# Substitutions in a nanobody against Staphylococcus aureus EngB

The target was the probable GTP-binding protein EngB from Staphylococcus aureus.

Target sequence: MKVNPNNIELIISAVKEEQYPETELSEVALSGRSNVGKSTFINSMIGRKNMARTSQQPGKTQTLNFYNIDEQLIFVDVPGYGYAKVSKTQREKFGKMIEEYITKRENLQLVIQLVDLRHDPTQDDILMYNYLKHFDIPTLVICTKEDKIPKGKVQKHIKNIKTQLDMDPDDTIVSYSSIQNNKQQQIWNLIEPYIS

Starting nanobody, numbered sequentially along the chain rather than by an antibody scheme: QVQLQESGGGLVQAGGSLRVSCAASGRTLSGYAMAWFRQAPGKEREFLAAMTSSGVANYGDSVRGRFTISRDYAKNSVDLQLDGLRPEDTAVYYCAAGKGLFGLSDPDDYDYWGQGTQVTVSS

Predicted structure:
Amino acid sequence: MKVNPNNIELIISAVKEEQYPETELSEVALSGRSNVGKSTFINSMIGRKNMARTSQQPGKTQTLNFYNIDEQLIFVDVPGYGYAKVSKTQREKFGKMIEEYITKRENLQLVIQLVDLRHDPTQDDILMYNYLKHFDIPTLVICTKEDKIPKGKVQKHIKNIKTQLDMDPDDTIVSYSSIQNNKQQQIWNLIEPYIS
Amino acid sequence: QVQLQESGGGLVQAGGSLRVSCAASGRTLSGYAMAWFRQAPGKEREFLAAMTSSGVANYGDSVRGRFTISRDYAKNSVDLQLDGLRPEDTAVYYCAAGKGLFGLSDPDDYDYWGQGTQVTVSS
């Protein structure tokens, strides 16, 4: 599928269900640990600079950001989990906001869970994956920062992540470099069945 | 006013199994994650397993595949089945409860703690 980068807009930033946009468009949520490169991934996929931004600062309200993507789908930018500089109360609020969206939103068709290709999955990565499987949420695992791994080692790192997440054999895992933008169309092809 | 009470600890031979239980009193913890940690003398408290209020389980690396967390919402309790025990599993085992969805491996995210139950694994 092709996305017109000039027809993309932030619809709303929401913290609770009553604020979610009223549309019939399918939603693809993007999840990952803080600093996994989620904003860079979003921007590379849609062909924009600085459209998605990091908002994981202490004391700042964290929101679900709903982006209308060329009137074909909505990307839902979910606040990053595991940010050590937020208070316990803020982490509890983030958890409730995420849980409400994932469990109640009928428009949600797919979660893209980003993990860093360079490292073992964190306990929060494993928990998030298990959470999505528990609620039968279709999940695509994308390993970011592929450009930081020698090309001959990439599949070994993917296999390690797949093993440590104990991935459902039906779920897909692929690697990606947002800097090189090297698999954009492949990833769109993986997303397309969920938004038709 | 929540009290957590662990039970089921004891002495067991290496390779053996044990079941530790945690009962909560004072109020229902249905909206809480519940977790097990352990602490050996001179070591930091180690995350073993947690179960979210929604029933999603997660395990620490050292015990994955050997330990199984289960929860009984009607009895307001959480159990940890300890299989394939080794002498290095010898520790005080603690139950904890907290409201987070994430950060469940961090002891600082838990509001309530039990007093612990000793598990000793002989070689």

All structures and binding effects described here were predicted by computation, and none was measured in an experiment.

Mutant 1. The substitution S105V, in the nanobody's CDR3, lowered predicted affinity relative to the starting sequence, which remained the working design. Serine and valine both rested against the target's Q123, so the contacts did not explain the loss. A small hydroxyl side chain may simply have suited this polar neighbour better than a branched hydrocarbon.

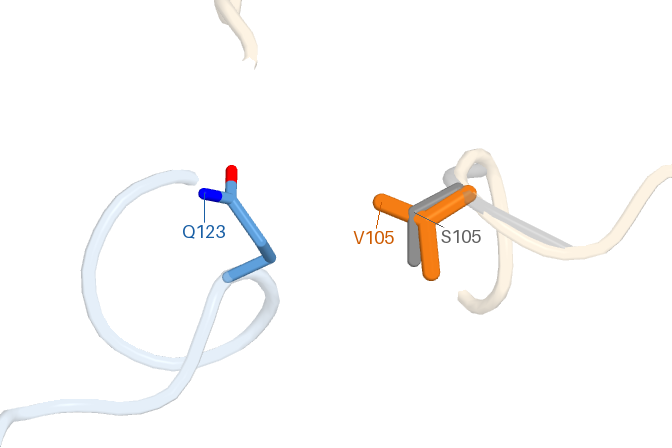
S105V beside target Q123, with the old side chain in gray, the new one in orange and the target's residues in blue. These views use one predicted model apiece and draw its polar contacts as dashes; the description keeps to bonds found in a majority of the models.

Mutant 2. With N58Y in CDR2, computed binding went down sharply. Asparagine had hydrogen-bonded to the target's N130 and to both the side chain and backbone of Q123, while touching L127. Tyrosine lay against Q123 and L127 but made none of those bonds. The nanobody's Y59, D61 and S105 also lost their contacts with Q123, suggesting that the rigid ring disturbed the fit well beyond its own position.

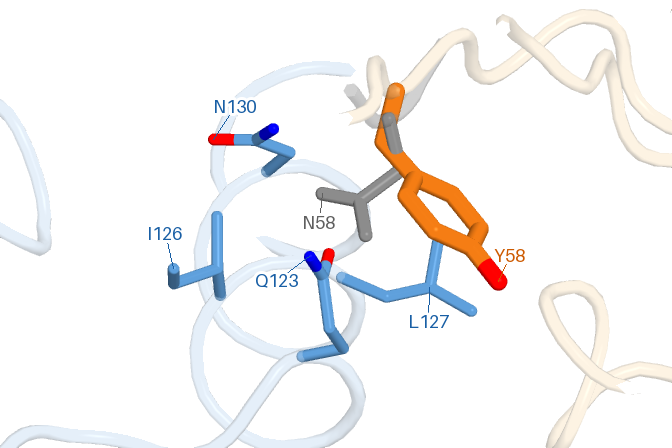
N58Y with target residues Q123, I126, L127 and N130.

Mutant 3. F102M, in CDR3, was predicted to impair binding. Phenylalanine sat among the target's loop residue Y81 and helical residues G95, D124 and M128. Methionine kept three of these neighbours but no longer reached G95, and the backbone hydrogen bond from the nanobody's Y59 to target Q123 disappeared. A flexible chain probably filled this space less completely than a flat ring.

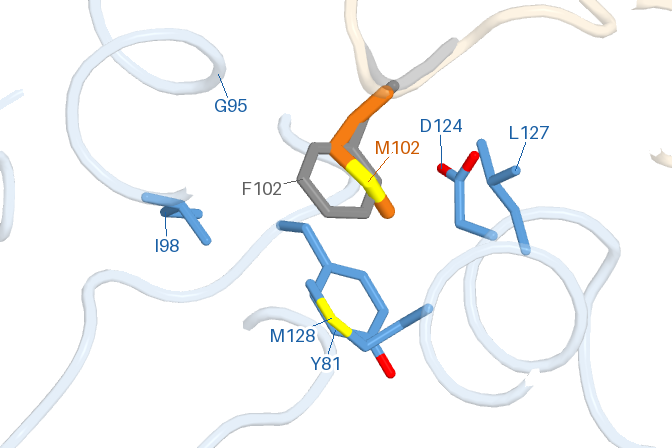
F102M among target residues Y81, G95, I98, D124, L127 and M128.

Mutant 4. Predicted affinity fell steeply with K99F in CDR3. Lysine had lain against the target's E92, where a positive side chain would complement the acid, although no salt bridge was modelled. The mutant could not be placed reliably on the target, so its contacts were unknown. Losing the charge and adding a bulky ring may both have contributed.

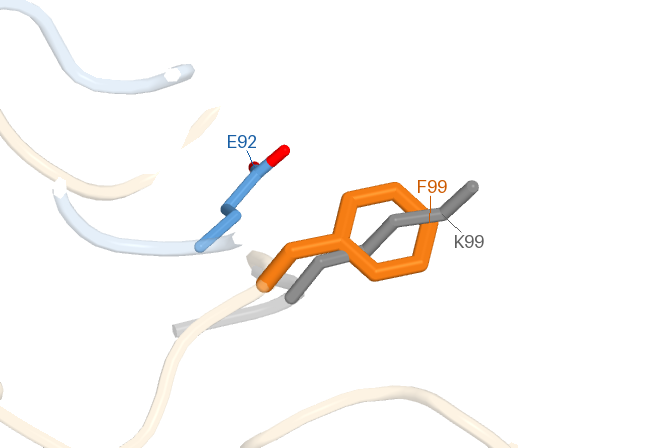
K99F near target E92.

Mutant 5. L101I, in CDR3, left computed binding about the same. Leucine touched the target's G95 and Y131, whereas isoleucine kept G95 and exchanged Y131 for K96 and E99. Moving the side chain's branch apparently traded one set of neighbours for another of similar value, and the working design kept its leucine.

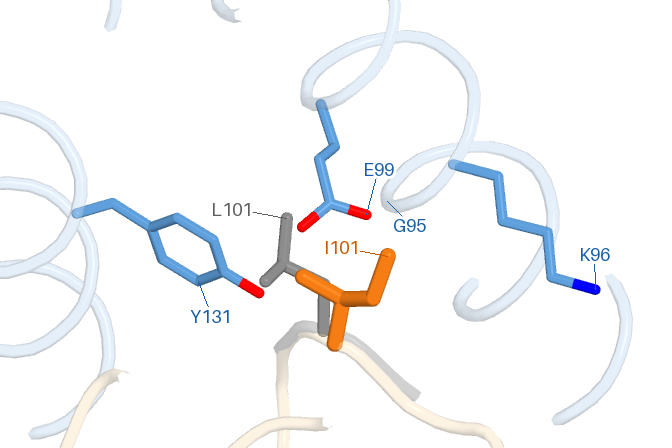
L101I with target residues G95, K96, E99 and Y131.

Mutant 6. The CDR2 substitution V56I was expected to hurt binding. Both side chains nestled against N130, Y131 and H134 on a target helix, but in the mutant the nanobody's nearby S54 lost touch with target F135. The extra carbon gained no new partner and may have nudged the loop away from a surface that valine already fitted.

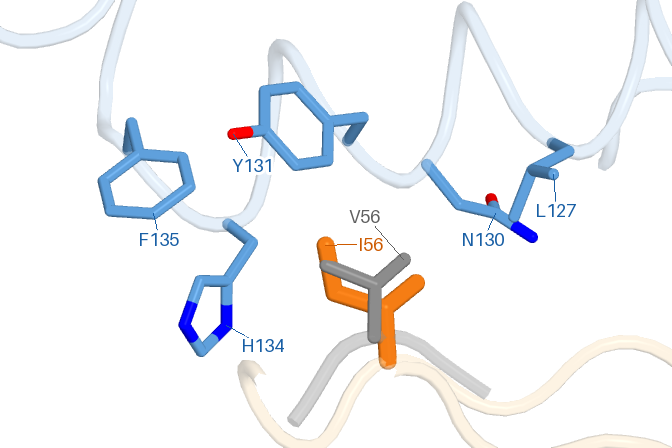
V56I with target residues L127, N130, Y131, H134 and F135.

Mutant 7. Computed binding went down with F102L. Leucine retained the target's Y81 and M128 and picked up F94, but gave up phenylalanine's contacts with G95 and D124. Together with the methionine result, this suggested that hydrophobic character alone was not enough. Both replacements lost G95, whose lack of a side chain leaves a helix surface that a broad ring can approach closely.

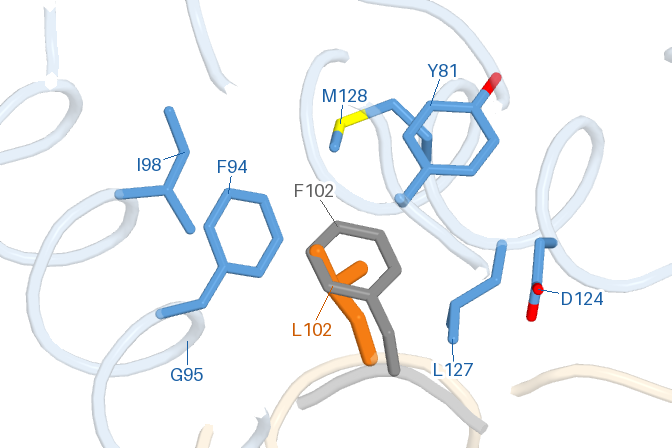
F102L among target residues Y81, F94, G95, I98, D124, L127 and M128.

Mutant 8. K99L was predicted to impair binding, though less severely than phenylalanine at the same position. Leucine still touched the target's E92, as lysine had. Since both uncharged replacements did worse, the positive charge probably mattered, perhaps by easing the repulsion between E92 and the nanobody's nearby D111.

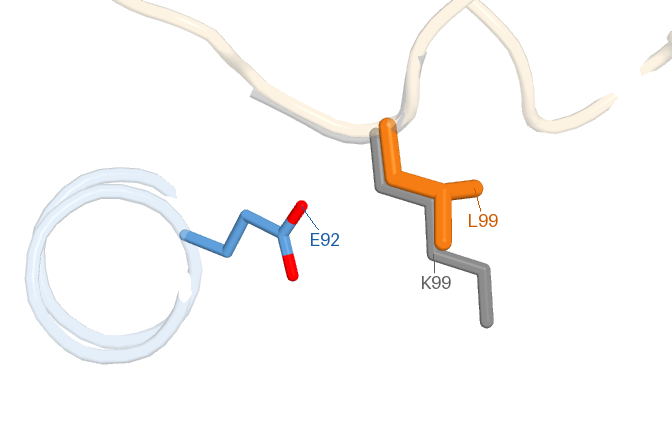
K99L beside target E92.

Mutant 9. Predicted affinity fell with N58K. Lysine stayed against the target's Q123 and L127 and formed a salt bridge with D124, but asparagine's hydrogen bonds to Q123 and N130 were gone. Elsewhere, the nanobody's V56 gained contact with L127, while its S54 and Y59 lost hydrogen bonds to E99 and Q123, and its F102 lost contact with D124. The new ion pair apparently did not repay these wider changes, showing why an attractive contact has to be weighed against the rest of the interface.

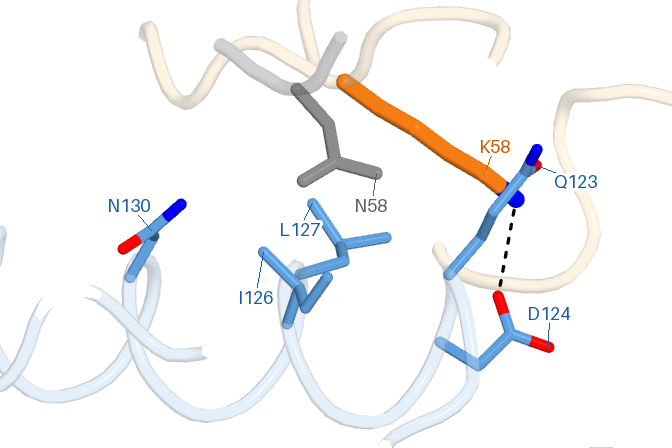
N58K with target residues Q123, D124, I126, L127 and N130.

Mutant 10. L104Y, in CDR3, was expected to hurt binding badly. The original leucine met the target's L127 in a simple pairing of two hydrocarbon side chains. The tyrosine mutant gave no trustworthy model of the complex. A longer, rigid side chain with a polar tip may not have fitted there, but no new contacts were available to confirm this.

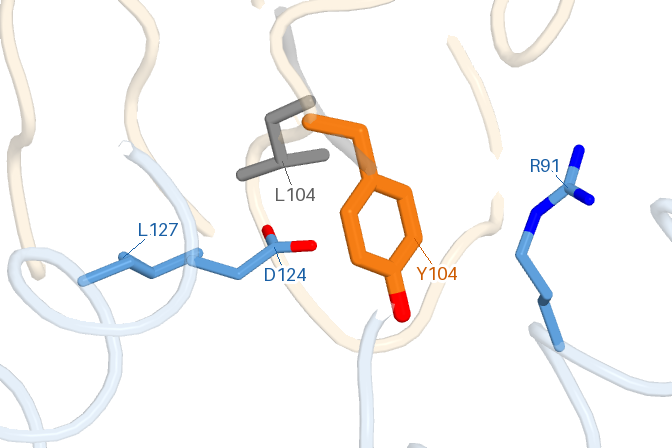
L104Y laid onto the earlier design's pose, with target residues R91, D124 and L127.

Mutant 11. V56M brought a large drop in computed binding. Valine had fitted against the target's N130, Y131 and H134, whereas with methionine the nanobody's placement became uncertain. Isoleucine and then the longer methionine had done progressively worse, which suggested little spare room against this helix.

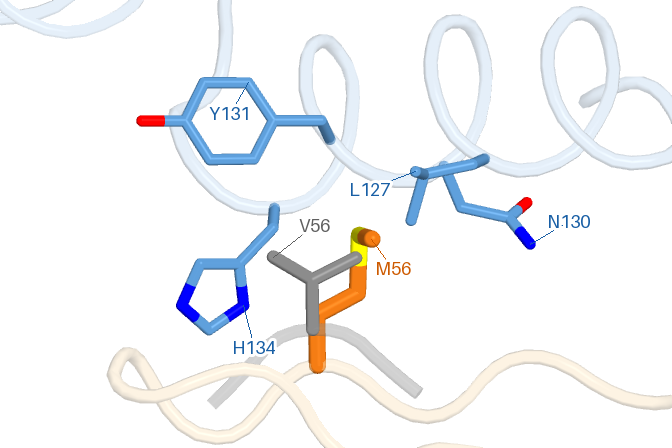
V56M with target residues L127, N130, Y131 and H134.

Mutant 12. Predicted affinity was essentially unchanged by S54K in CDR2. Serine hydrogen-bonded to the target's E99, touched F135 and bonded to H134 through its own backbone. Lysine preserved the F135 contact and the backbone bond, but merely lay against E99 without a hydrogen bond or salt bridge. Placing opposite charges close together brought no evident gain, and serine was retained.

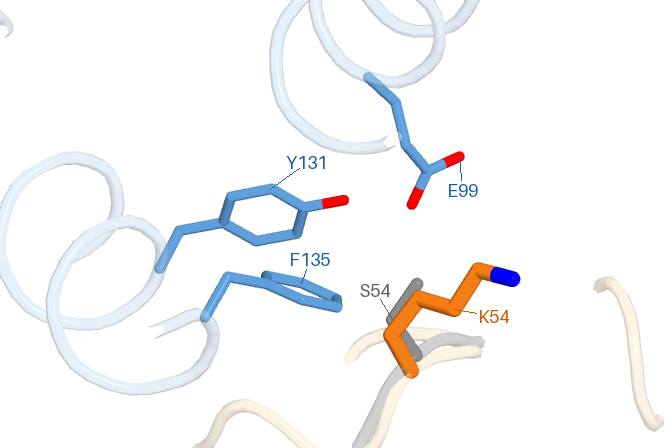
S54K with target residues E99, Y131 and F135.

Mutant 13. L101F was predicted neither to improve nor to impair binding appreciably. Phenylalanine touched the same target residues as leucine, G95 and Y131. The position accepted a ring, but the added hydrophobic surface found no new partner. The starting sequence was still the working design.

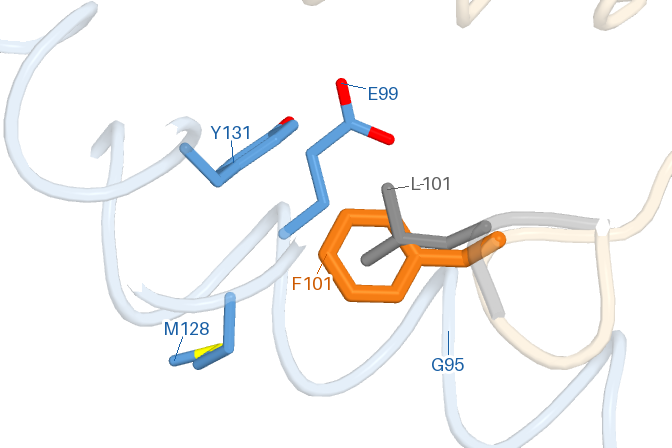
L101F with target residues G95, E99, M128 and Y131.

Mutant 14. With L101T, predicted affinity rose, and this mutant became the working design. Threonine kept leucine's contact with the target's G95 but not with Y131, while the neighbouring nanobody residue F102 gained contact with target L127. Three larger, hydrophobic side chains had performed alike at position 101. A smaller, more polar one may have let the adjacent ring settle better, or been more comfortable near the target's charged K96 and E99.

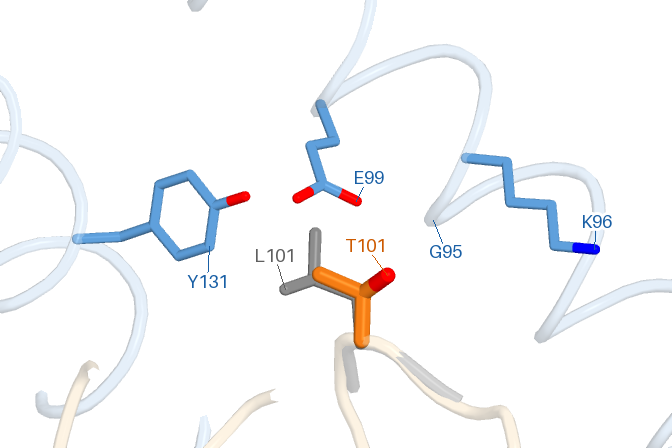
L101T with target residues G95, K96, E99 and Y131.

Mutant 15. Adding F102Y to the working design sent computed binding far down. In that design, phenylalanine was surrounded by the target's Y81, G95, I98, D124, L127 and M128. Tyrosine differs only by a hydroxyl, yet no dependable arrangement of the complex emerged. The site may have lacked either room or a hydrogen-bond partner for that group. With methionine and leucine also disfavored, it appeared to select for both the shape and the nonpolar edge of phenylalanine.

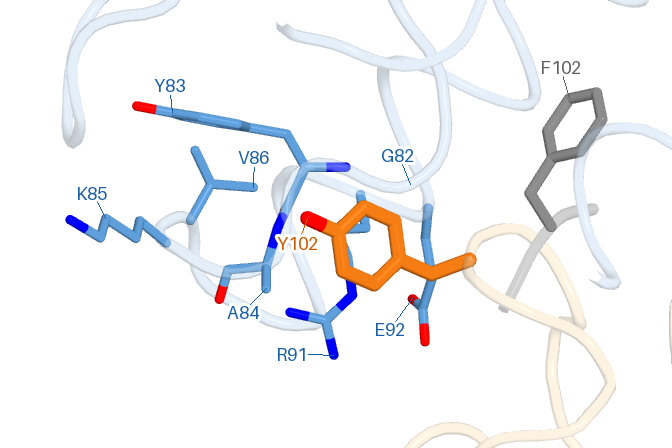
F102Y laid onto the earlier design's pose, with target residues G82, Y83, A84, K85, V86, R91 and E92.

Mutant 16. N58L was predicted to improve binding, and it joined T101 in the working design. Leucine gave up asparagine's hydrogen bonds to the target's Q123 and N130, kept contact with Q123 and L127, and reached I126. The nanobody's framework residue D61 also lost its hydrogen bond to Q123. A compact hydrocarbon against I126 and L127 plausibly outweighed these polar bonds, which have to compete with water. Tyrosine and lysine, tested before T101 was present, had shed asparagine's bonds too, but neither had engaged I126 and both had disrupted more contacts elsewhere.

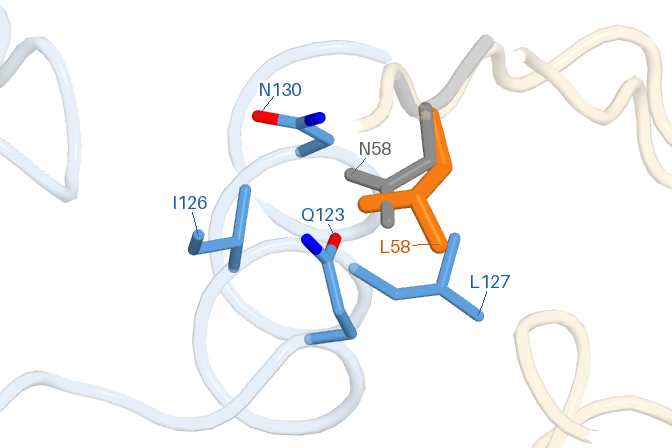
N58L with target residues Q123, I126, L127 and N130.

Mutant 17. Computed binding went up with D109E in CDR3, which was carried into the working design alongside L58 and T101. Aspartate and glutamate each formed a salt bridge with the target's R91, so the gain did not come from a new partner. Glutamate's extra methylene may have allowed the same charges to meet with better geometry or less strain on the loop.

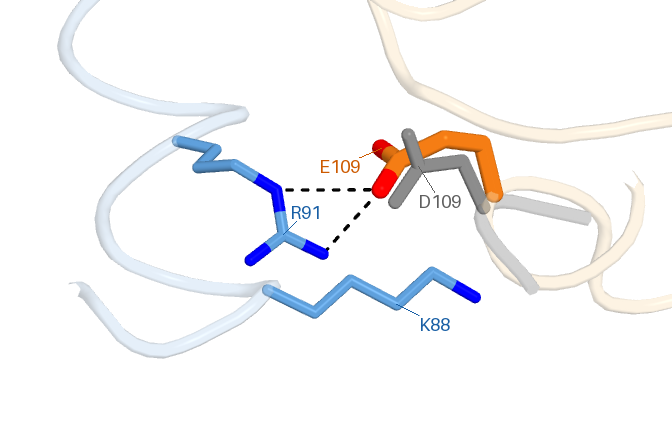
D109E with target residues K88 and R91.

Mutant 18. G103K, in CDR3, caused predicted affinity to fall heavily and was not kept. Glycine had hydrogen-bonded through its backbone to the target's D124. Although lysine might seem a natural partner for that acid, the mutant had no reliably modelled position on the target. Glycine permits close approach and backbone angles that other residues resist, and either property could have been needed between the nanobody's F102 and L104.

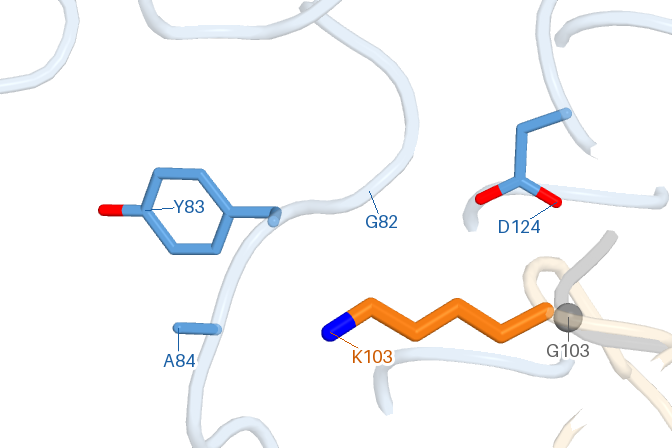
G103K with target residues G82, Y83, A84 and D124.

The best design overall was mutant 17, which combined N58L, L101T and D109E. Its predicted affinity was far higher than that of the starting nanobody, and its interface was modelled with confidence.

Final sequence: QVQLQESGGGLVQAGGSLRVSCAASGRTLSGYAMAWFRQAPGKEREFLAAMTSSGVALYGDSVRGRFTISRDYAKNSVDLQLDGLRPEDTAVYYCAAGKGTFGLSDPDEYDYWGQGTQVTVSS

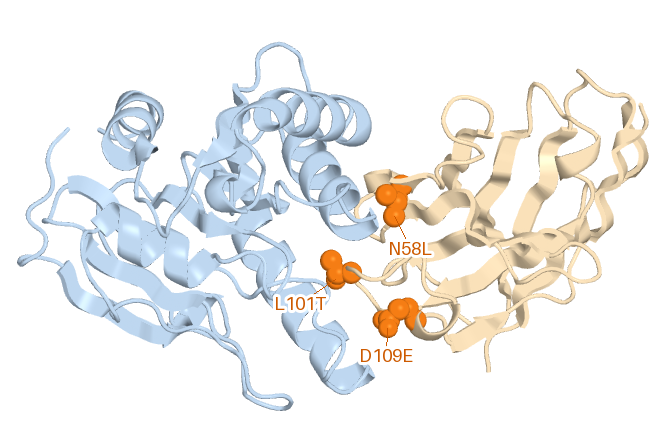
The whole final complex, with the target in pale blue, the nanobody in pale orange and the side chains that differ from the start as orange spheres.

Against this largely helical face of EngB, the predictions favored a closely fitted CDR3 core. The nanobody's F102 supplied a nonpolar ring among the target's Y81, G95, I98, D124 and M128, its G103 offered a backbone hydrogen bond to D124, and its L104 met L127. Every replacement tried at those three positions lowered computed binding. On either side, the models preferred small polar residues: threonine at 101, which touched both G95 and Y131 in the final complex, and serine at 105, next to Q123.

In CDR2, the predictions favored compact hydrophobic side chains, with valine at 56 against the target's N130, Y131 and H134, and leucine at 58 against Q123, I126 and L127. Position 54 accepted serine or lysine, both preserving the backbone bond to H134. In the final complex, the nanobody's T52 also touched Y131 and the backbone of its A57 bonded to N130, though neither position was varied.

For the target's charged residues, the predictions favored glutamate at nanobody position 109 opposite R91 and lysine at 99 beside E92. The nanobody's D111 paired with K88 but remained close to the like-charged E92, and was untested. The models argued against extra bulk at 56, 103 and 104, tyrosine at 58 or 102, and hydrophobic replacements at 99. Introducing lysine near a target acid never raised predicted affinity, whereas modest changes in side-chain size and polarity around the preserved core did.